Side-chain swaps in a nanobody against a phage tail terminator

The target is the tail terminator of an unclassified Caudoviricetes phage: MIEGFFRERLEVAFPQLKWSENNYVEQDHTGTIYKEAGGTPDIYETGLQFPYYMVFIRSSDFDLAQRAAEGSVEIFHRMKEEEYTNYNGDTYEIIFIEATADATRIGRDESLMEWSSNFKVTLRRKNT

The starting binder is a nanobody: QVQLVESGGGLVQAGGSLRLACIASGRTDSIIIMAWFRQAPGKEREFVAAIDWGGETTYYGESVKGRFTISRDNAKNTVYLQMNRLKPEDTAVYFCAADTSRHLPRLFRGPADFWGQGTQVTVSS

This is the structural model for those sequences.
């Protein structure tokens, strides 16, 4: 869906992290974009969808982990009217992005600090 | 309760393929994520793959991405693991798991609400 929209911008903003999408990565200094599970199909019959995304950070640099999660909120919260075409050629109209909470410290996994930021996206898949 | 039954394990030569299946029964309406884990003798259980039970989003462990594909068949309450380009290192007991929460980072570490009995996969060199 639009995991790449998040990843592309975060790679520029936080090049110190190695970024991936929907893959479990245990390495230090990584960020991962997860599309959250448990969503339902379009229930409004308007073509609108409301997927949720998590930006998940793992780093032994505790300040970097926090800055990346908080920076993600600063970048994406209240972003409006973007268009994104994924590597499959699917095009989405991104109407609105909102953070669902402040960036959250999940906790430590041994020497690594884990942080997340969570977003609700209002989007429509464009017909081609 | 939820019951999970795995099938499709066996012996295969390196470079070969297997397809595992896991059939869910019981109170399956509460399931959010279905997953596969594996455990080789003397090793800790390792996350392999997961799928959003109500959607199409898939999640993979680093060691299997690009080789394994998780999928589901809603009509059969079944999740599949297609394993391609198998290596001797893939030898393990493969467990189906189901979880009723959305705690992805915790799920990847191994807690899940329901577990199958496991199916043996052996990859010979």
């Amino acid at each position: 869906m639009i995991e790449g929209f998040f990843r592309e911008r975060l790679e520029v903003a936080f090049p110190q992290l190695k970024w991936s999408e929907n893959n479990y990565v245990e390495q230090d200094h990584t960020g991962t974009i997860y599309k959250e599970a448990g969503g339902t199909p379009d229930i409004y019959e308007t073509g609108l969808q409301f997927p949720y995304y998590m930006v998940f950070i793992r780093s032994s640099d505790f300040d970097l982990a926090q800055r990346a999660a908080e920076g993600s909120v600063e970048i994406f919260h209240r972003m409006k009217e973007e268009e994104y075409t994924n590597y499959n050629g699917d095009t989405y109209e991104i109407i609105f992005i909102e953070a669902t909470a402040d960036a959250t410290r999940i906790g430590r996994d041994e020497s690594l600090m884990e942080w997340s930021s969570n977003f609700k996206v209002t989007l429509r898949r464009k017909n081609t | 309760q939820v019951q999970l039954v795995e099938s499709g394990g066996g012996l295969v030569q390196a470079g070969g393929s297997l397809r595992l299946a896991c059939i869910a029964s019981g109170r399956t309406d509460s399931i959010i994520i279905m997953a596969w884990f594996r455990q080789a003798p003397g090793k800790e259980r390792e996350f392999v793959a997961a799928i959003d039970w109500g959607g199409e989003t898939t999640y993979y462990g680093e060691s299997v991405k690009g080789r394994f594909t998780i999928s589901r068949d809603n009509a059969k309450n079944t999740v599949y693991l297609q394993m391609n380009r198998l290596k001797p290192e893939d030898t393990a007991v493969y467990f189906c798991a189901a979880d009723t929460s959305r705690h992805l980072p915790r799920l990847f570490r191994g807690p899940a609400d329901f577990w199958g009995q496991g199916t043996q996969v052996t990859v010979s060199s």

The site combines strand residues of the target, including Tyr34, Lys35, Met54, Phe56, Arg58 and Glu114, with loops carrying Asn22 to Val25 and Glu36 to Gly38. Nanobody residues are numbered sequentially along the chain, not by an antibody scheme. All structures and outcomes here are computed, with nothing measured at the bench.

The first trial, Tyr59Ala in the binder's CDR2, is predicted to bind far more weakly. The tyrosine lies against target Asn22 and Tyr34 and hydrogen-bonds to the Lys35 backbone. A methyl group can replace neither ring nor hydroxyl, which probably explains why the variant cannot be placed reliably.

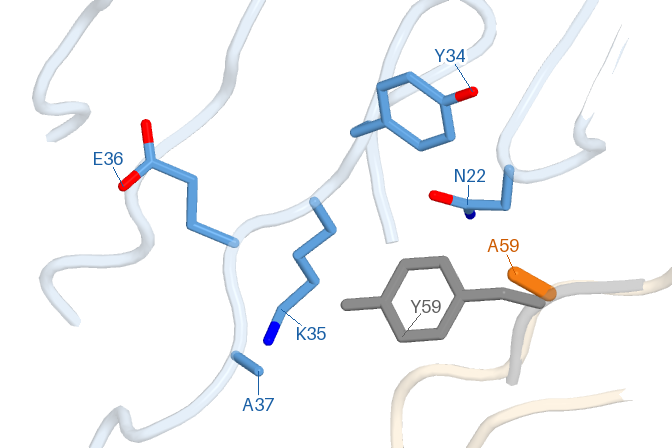
Tyr59Ala overlaid on the earlier pose near target Asn22, Tyr34 and Lys35, with the old side chain gray, the new orange and target residues blue. These views use one predicted model apiece and draw its polar contacts as dashes; a bond that most other predictions lack is treated as absent in the text.

With Ile33Tyr in CDR1 and Gly54Asn in CDR2, predicted affinity rises. Tyr33 keeps the isoleucine's packing on target Ala37 and adds a hydrogen bond to its backbone, while Asn54 makes no lasting contact. Binder Ile32 leaves Ala37, and binder Asp52 and Arg102 lose their bonds to the target's Gly38 backbone. Tyr33 is the likelier contributor, though neither swap is tested alone. Both enter the running best.

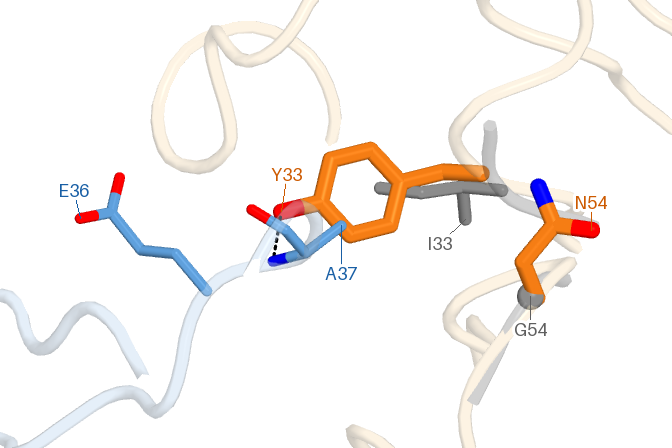
Ile33Tyr and Gly54Asn, with target Glu36 and Ala37.

Asp52Glu, in CDR2, is predicted to be very harmful. The aspartate rests on target Ala37; glutamate keeps that contact and adds a salt bridge to Lys35 and a hydrogen bond to the Ala37 backbone. These apparent gains do not explain the result, and Asp52 stays.

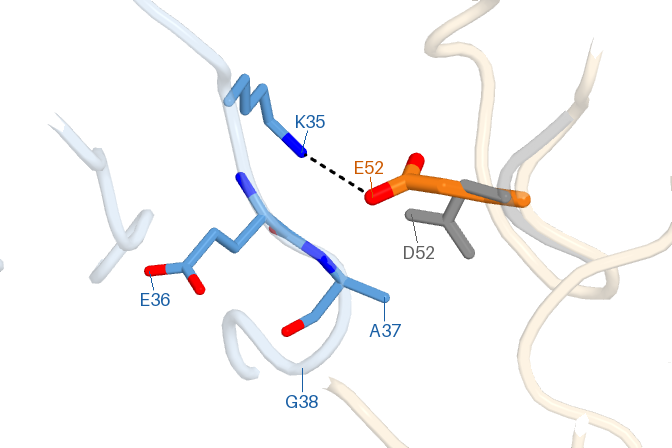
Asp52Glu beside target Lys35 to Gly38.

Combining Tyr33His with Tyr59Arg makes predicted affinity fall steeply. No dependable pose emerges. Histidine may be too short to reach the target's Ala37 backbone as tyrosine does, while arginine trades the ring on Tyr34 for a positive charge near Lys35. Either could be responsible.

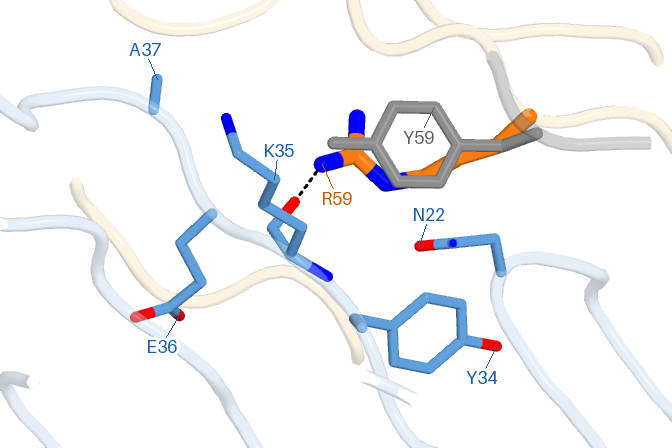
Tyr59Arg near target Asn22, Tyr34 and Lys35.

The variant with Tyr33Met and Thr58Ala is predicted to bind much more weakly, and its placement is uncertain. Methionine has no hydroxyl to offer the target's Ala37 backbone. Binder Thr58 only grazes target Asn22, so losing the tyrosine is the more obvious suspect, though unproven.

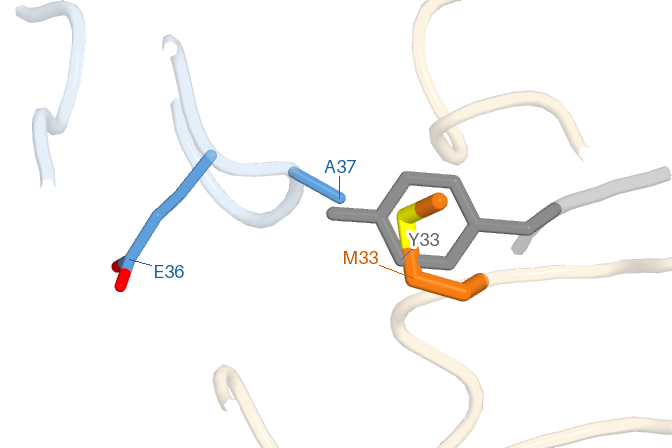
Tyr33Met beside target Glu36 and Ala37.

Tyr33Lys with Leu104Gly, in CDR3, is also predicted to be very harmful. A flexible, charged chain replaces the ring on target Ala37, and glycine removes the side chain that covers target Tyr34. With no trustworthy pose, the two effects cannot be separated.

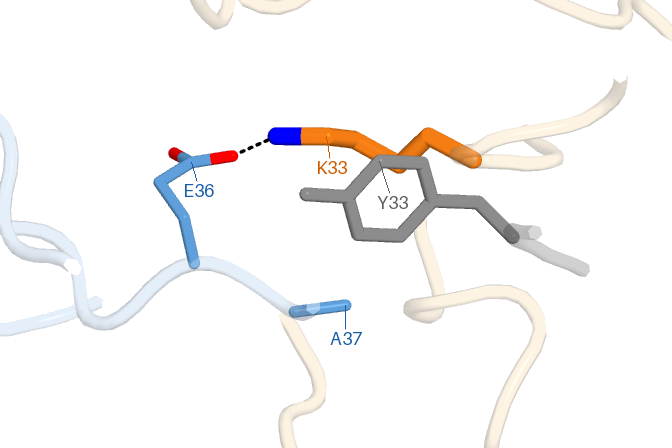
Tyr33Lys beside target Glu36 and Ala37.

For Thr57Ser and Thr58Ser together, predicted affinity drops sharply and the binder finds no clear placement. In the running best, these threonines only brush the target, both at Asn22 and Thr57 also at Lys35, so contacts explain little. Their branched side chains may help hold CDR2 in shape.

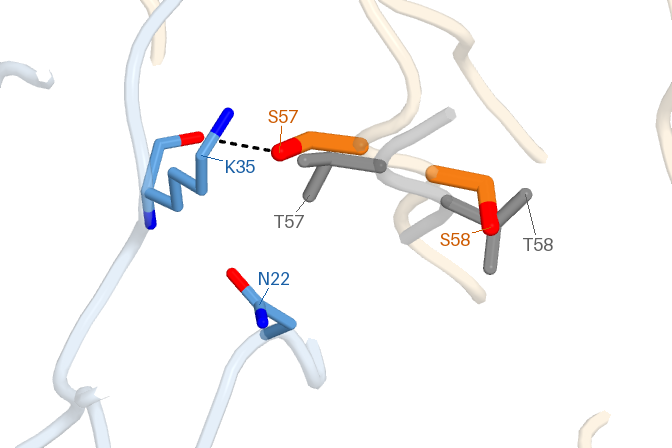
Thr57Ser and Thr58Ser near target Asn22 and Lys35.

Pro105Ile, in CDR3, is predicted to bind more tightly. Proline sits on target Met54, Phe56 and Ile106; isoleucine keeps Met54 and Phe56 and reaches Tyr34 in place of Ile106. A larger branched hydrocarbon plausibly fills this hydrophobic patch better, although freeing the backbone from proline's ring may also matter. The swap joins the running best.

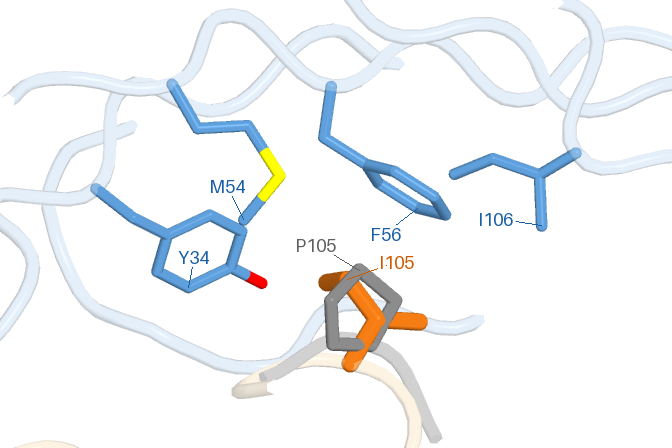
Pro105Ile among target Tyr34, Met54, Phe56 and Ile106.

The pair Leu104Ile and Phe108Tyr brings a large fall in predicted affinity. Binder residue 104 still packs on target Tyr34 and gains a hydrogen bond from its backbone to Glu36, while residue 108 stays against Tyr24 and Tyr34. Nothing in these contacts accounts for the loss, though the fit may be sensitive to altered branching or an extra hydroxyl.

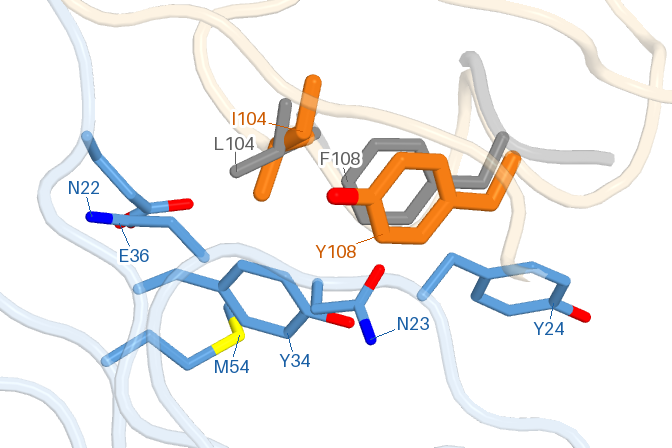
Leu104Ile and Phe108Tyr near target Tyr24, Tyr34 and Glu36.

Glu56Tyr with Leu104Tyr is predicted to weaken binding greatly, leaving the pose unresolved. Binder Glu56 only skims target Met1, whereas Leu104 lies on target Tyr34, where a bulky ring may not fit. Every variant lacking Leu104 has fared poorly, but each carries a second swap.

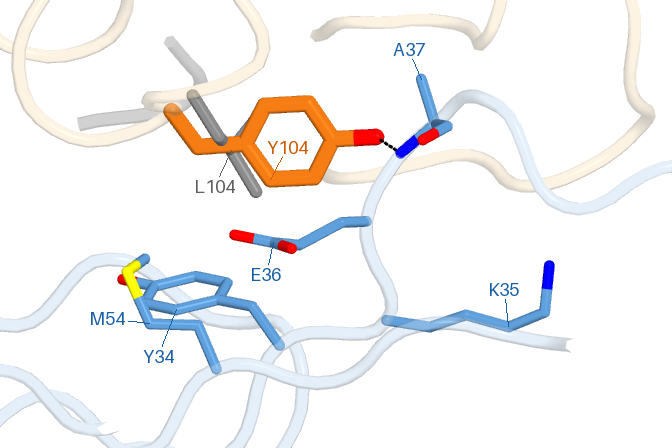
Leu104Tyr near target Tyr34 and Met54.

Met34Val in CDR1 and Pro111Gly in CDR3 are together predicted to be helpful. Neither binder position touches the target consistently, before or after. Any benefit is presumably indirect, perhaps through the nanobody's internal packing or the way CDR3 settles. Both are carried into the running best.

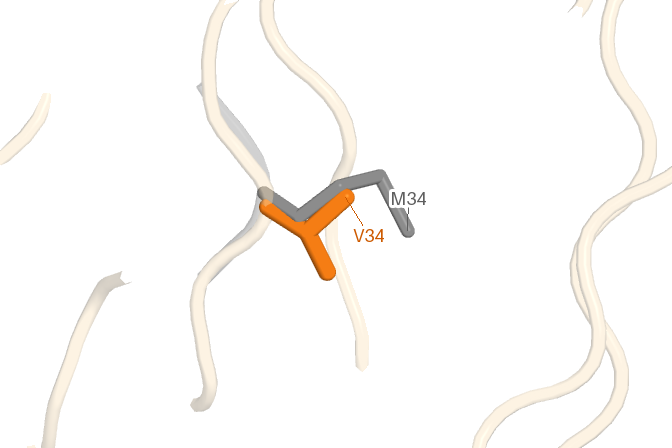
Met34Val, with no target residue close enough to draw.

With Phe108Gln and Arg109Tyr, the binder is predicted to bind far more weakly and has no reliable pose. Glutamine gives up the aromatic ring lying on target Tyr24 and Tyr34. Tyrosine cannot make the arginine's salt bridge to target Glu114, although it removes a like charge near Arg58. Both losses could contribute.

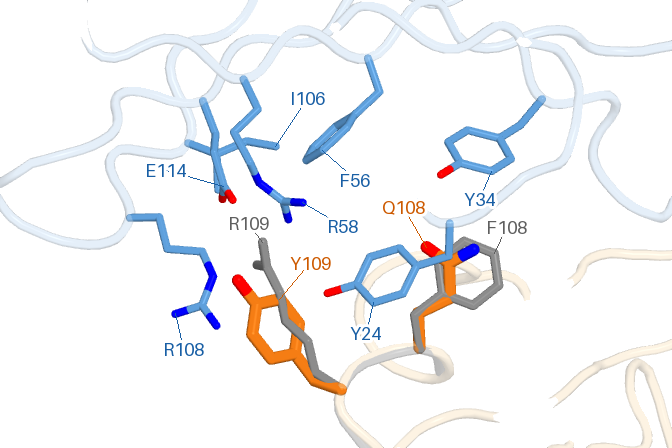
Phe108Gln and Arg109Tyr overlaid on the earlier pose, near target Tyr24, Tyr34, Arg58 and Glu114.

Predicted affinity falls a long way with Tyr33Phe and Arg109Gly. Phenylalanine still packs on target Ala37 but, lacking the hydroxyl, loses the hydrogen bond to its backbone. Gly109 makes no stable contact, so the salt bridge to Glu114 goes too. The trial cannot say which costs more.

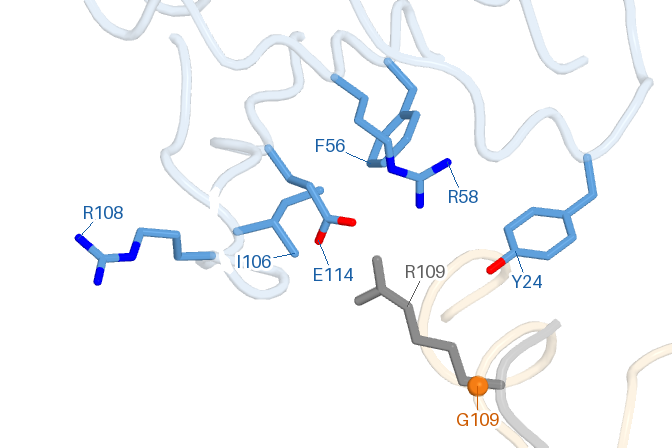
Arg109Gly near target Arg58 and Glu114.

Val34Met with His103Ser is predicted to be harmless, leaving binding about the same. Neither position engages the target, though binder Leu104 slips off target Met54. Restoring the methionine at no evident cost hints that Pro111Gly mattered more in the earlier pair, but His103Ser clouds that comparison. The running best is unchanged.

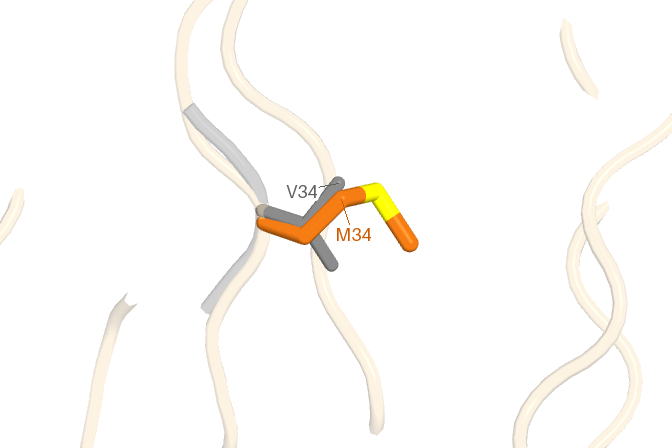
Val34Met, with no target residue within drawing range.

Asp52Tyr with Arg109Gly is predicted to be severely harmful. Tyr52 keeps the packing on target Ala37 and adds a hydrogen bond to the Gly38 backbone, while glycine again forfeits the Glu114 salt bridge. That shared loss suggests Arg109 matters, but its partner swap here also enlarges Asp52, which went badly before.

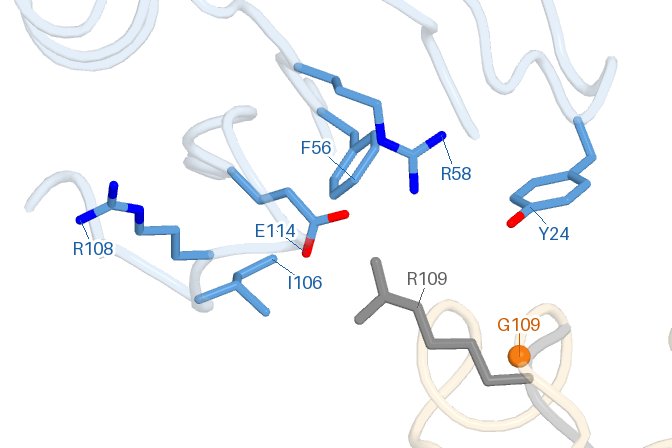
Arg109Gly, from the variant with Asp52Tyr, near target Arg58 and Glu114.

The best design overall carries Ile33Tyr, Met34Val, Gly54Asn, Pro105Ile and Pro111Gly. It is predicted to bind far more tightly than the start, with a confidently modelled interface: QVQLVESGGGLVQAGGSLRLACIASGRTDSIIYVAWFRQAPGKEREFVAAIDWNGETTYYGESVKGRFTISRDNAKNTVYLQMNRLKPEDTAVYFCAADTSRHLIRLFRGGADFWGQGTQVTVSS

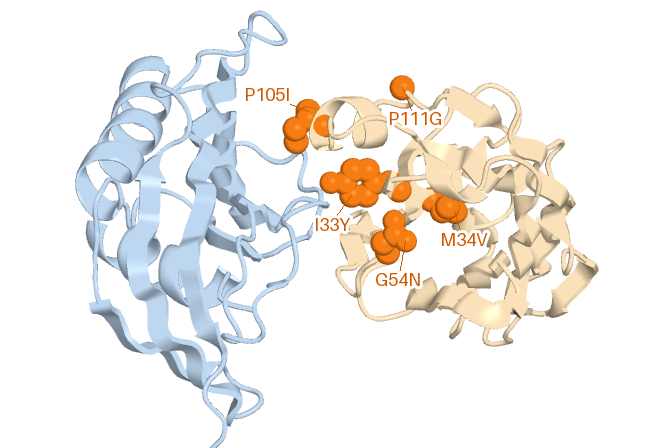
The final complex, with the target pale blue, the binder pale orange and side chains differing from the start as orange spheres.

For this target, the predictions favor hydrophobic cover over Tyr34 and its neighbours. On the binder, that means Leu104 and a branched Ile105 against target Tyr34 and Met54, with Ile105 also on Phe56, and the ring of Phe108 against Tyr24 and Tyr34. They also favor tyrosines at binder positions 33 and 59, which pack while hydrogen-bonding to the target backbone at Ala37 and Lys35, a short Asp52, and Arg109 paired with target Glu114 despite nearby Arg58. The binder's framework completes the interface, with Phe47 on target Tyr24, Glu62 on Val25, Lys65 on Asn23 and Tyr60 bonded backbone to backbone with Asn22 and Tyr24, though none of these is varied.

The clearest swaps to avoid, each tested alone, are trimming Tyr59 to alanine and lengthening Asp52 to glutamate. Paired swaps further caution against replacing Tyr33, Leu104, Phe108 or Arg109, or turning Thr57 and Thr58 into serines. Extra polar contacts and conservative substitutions are no guarantee of higher predicted affinity here.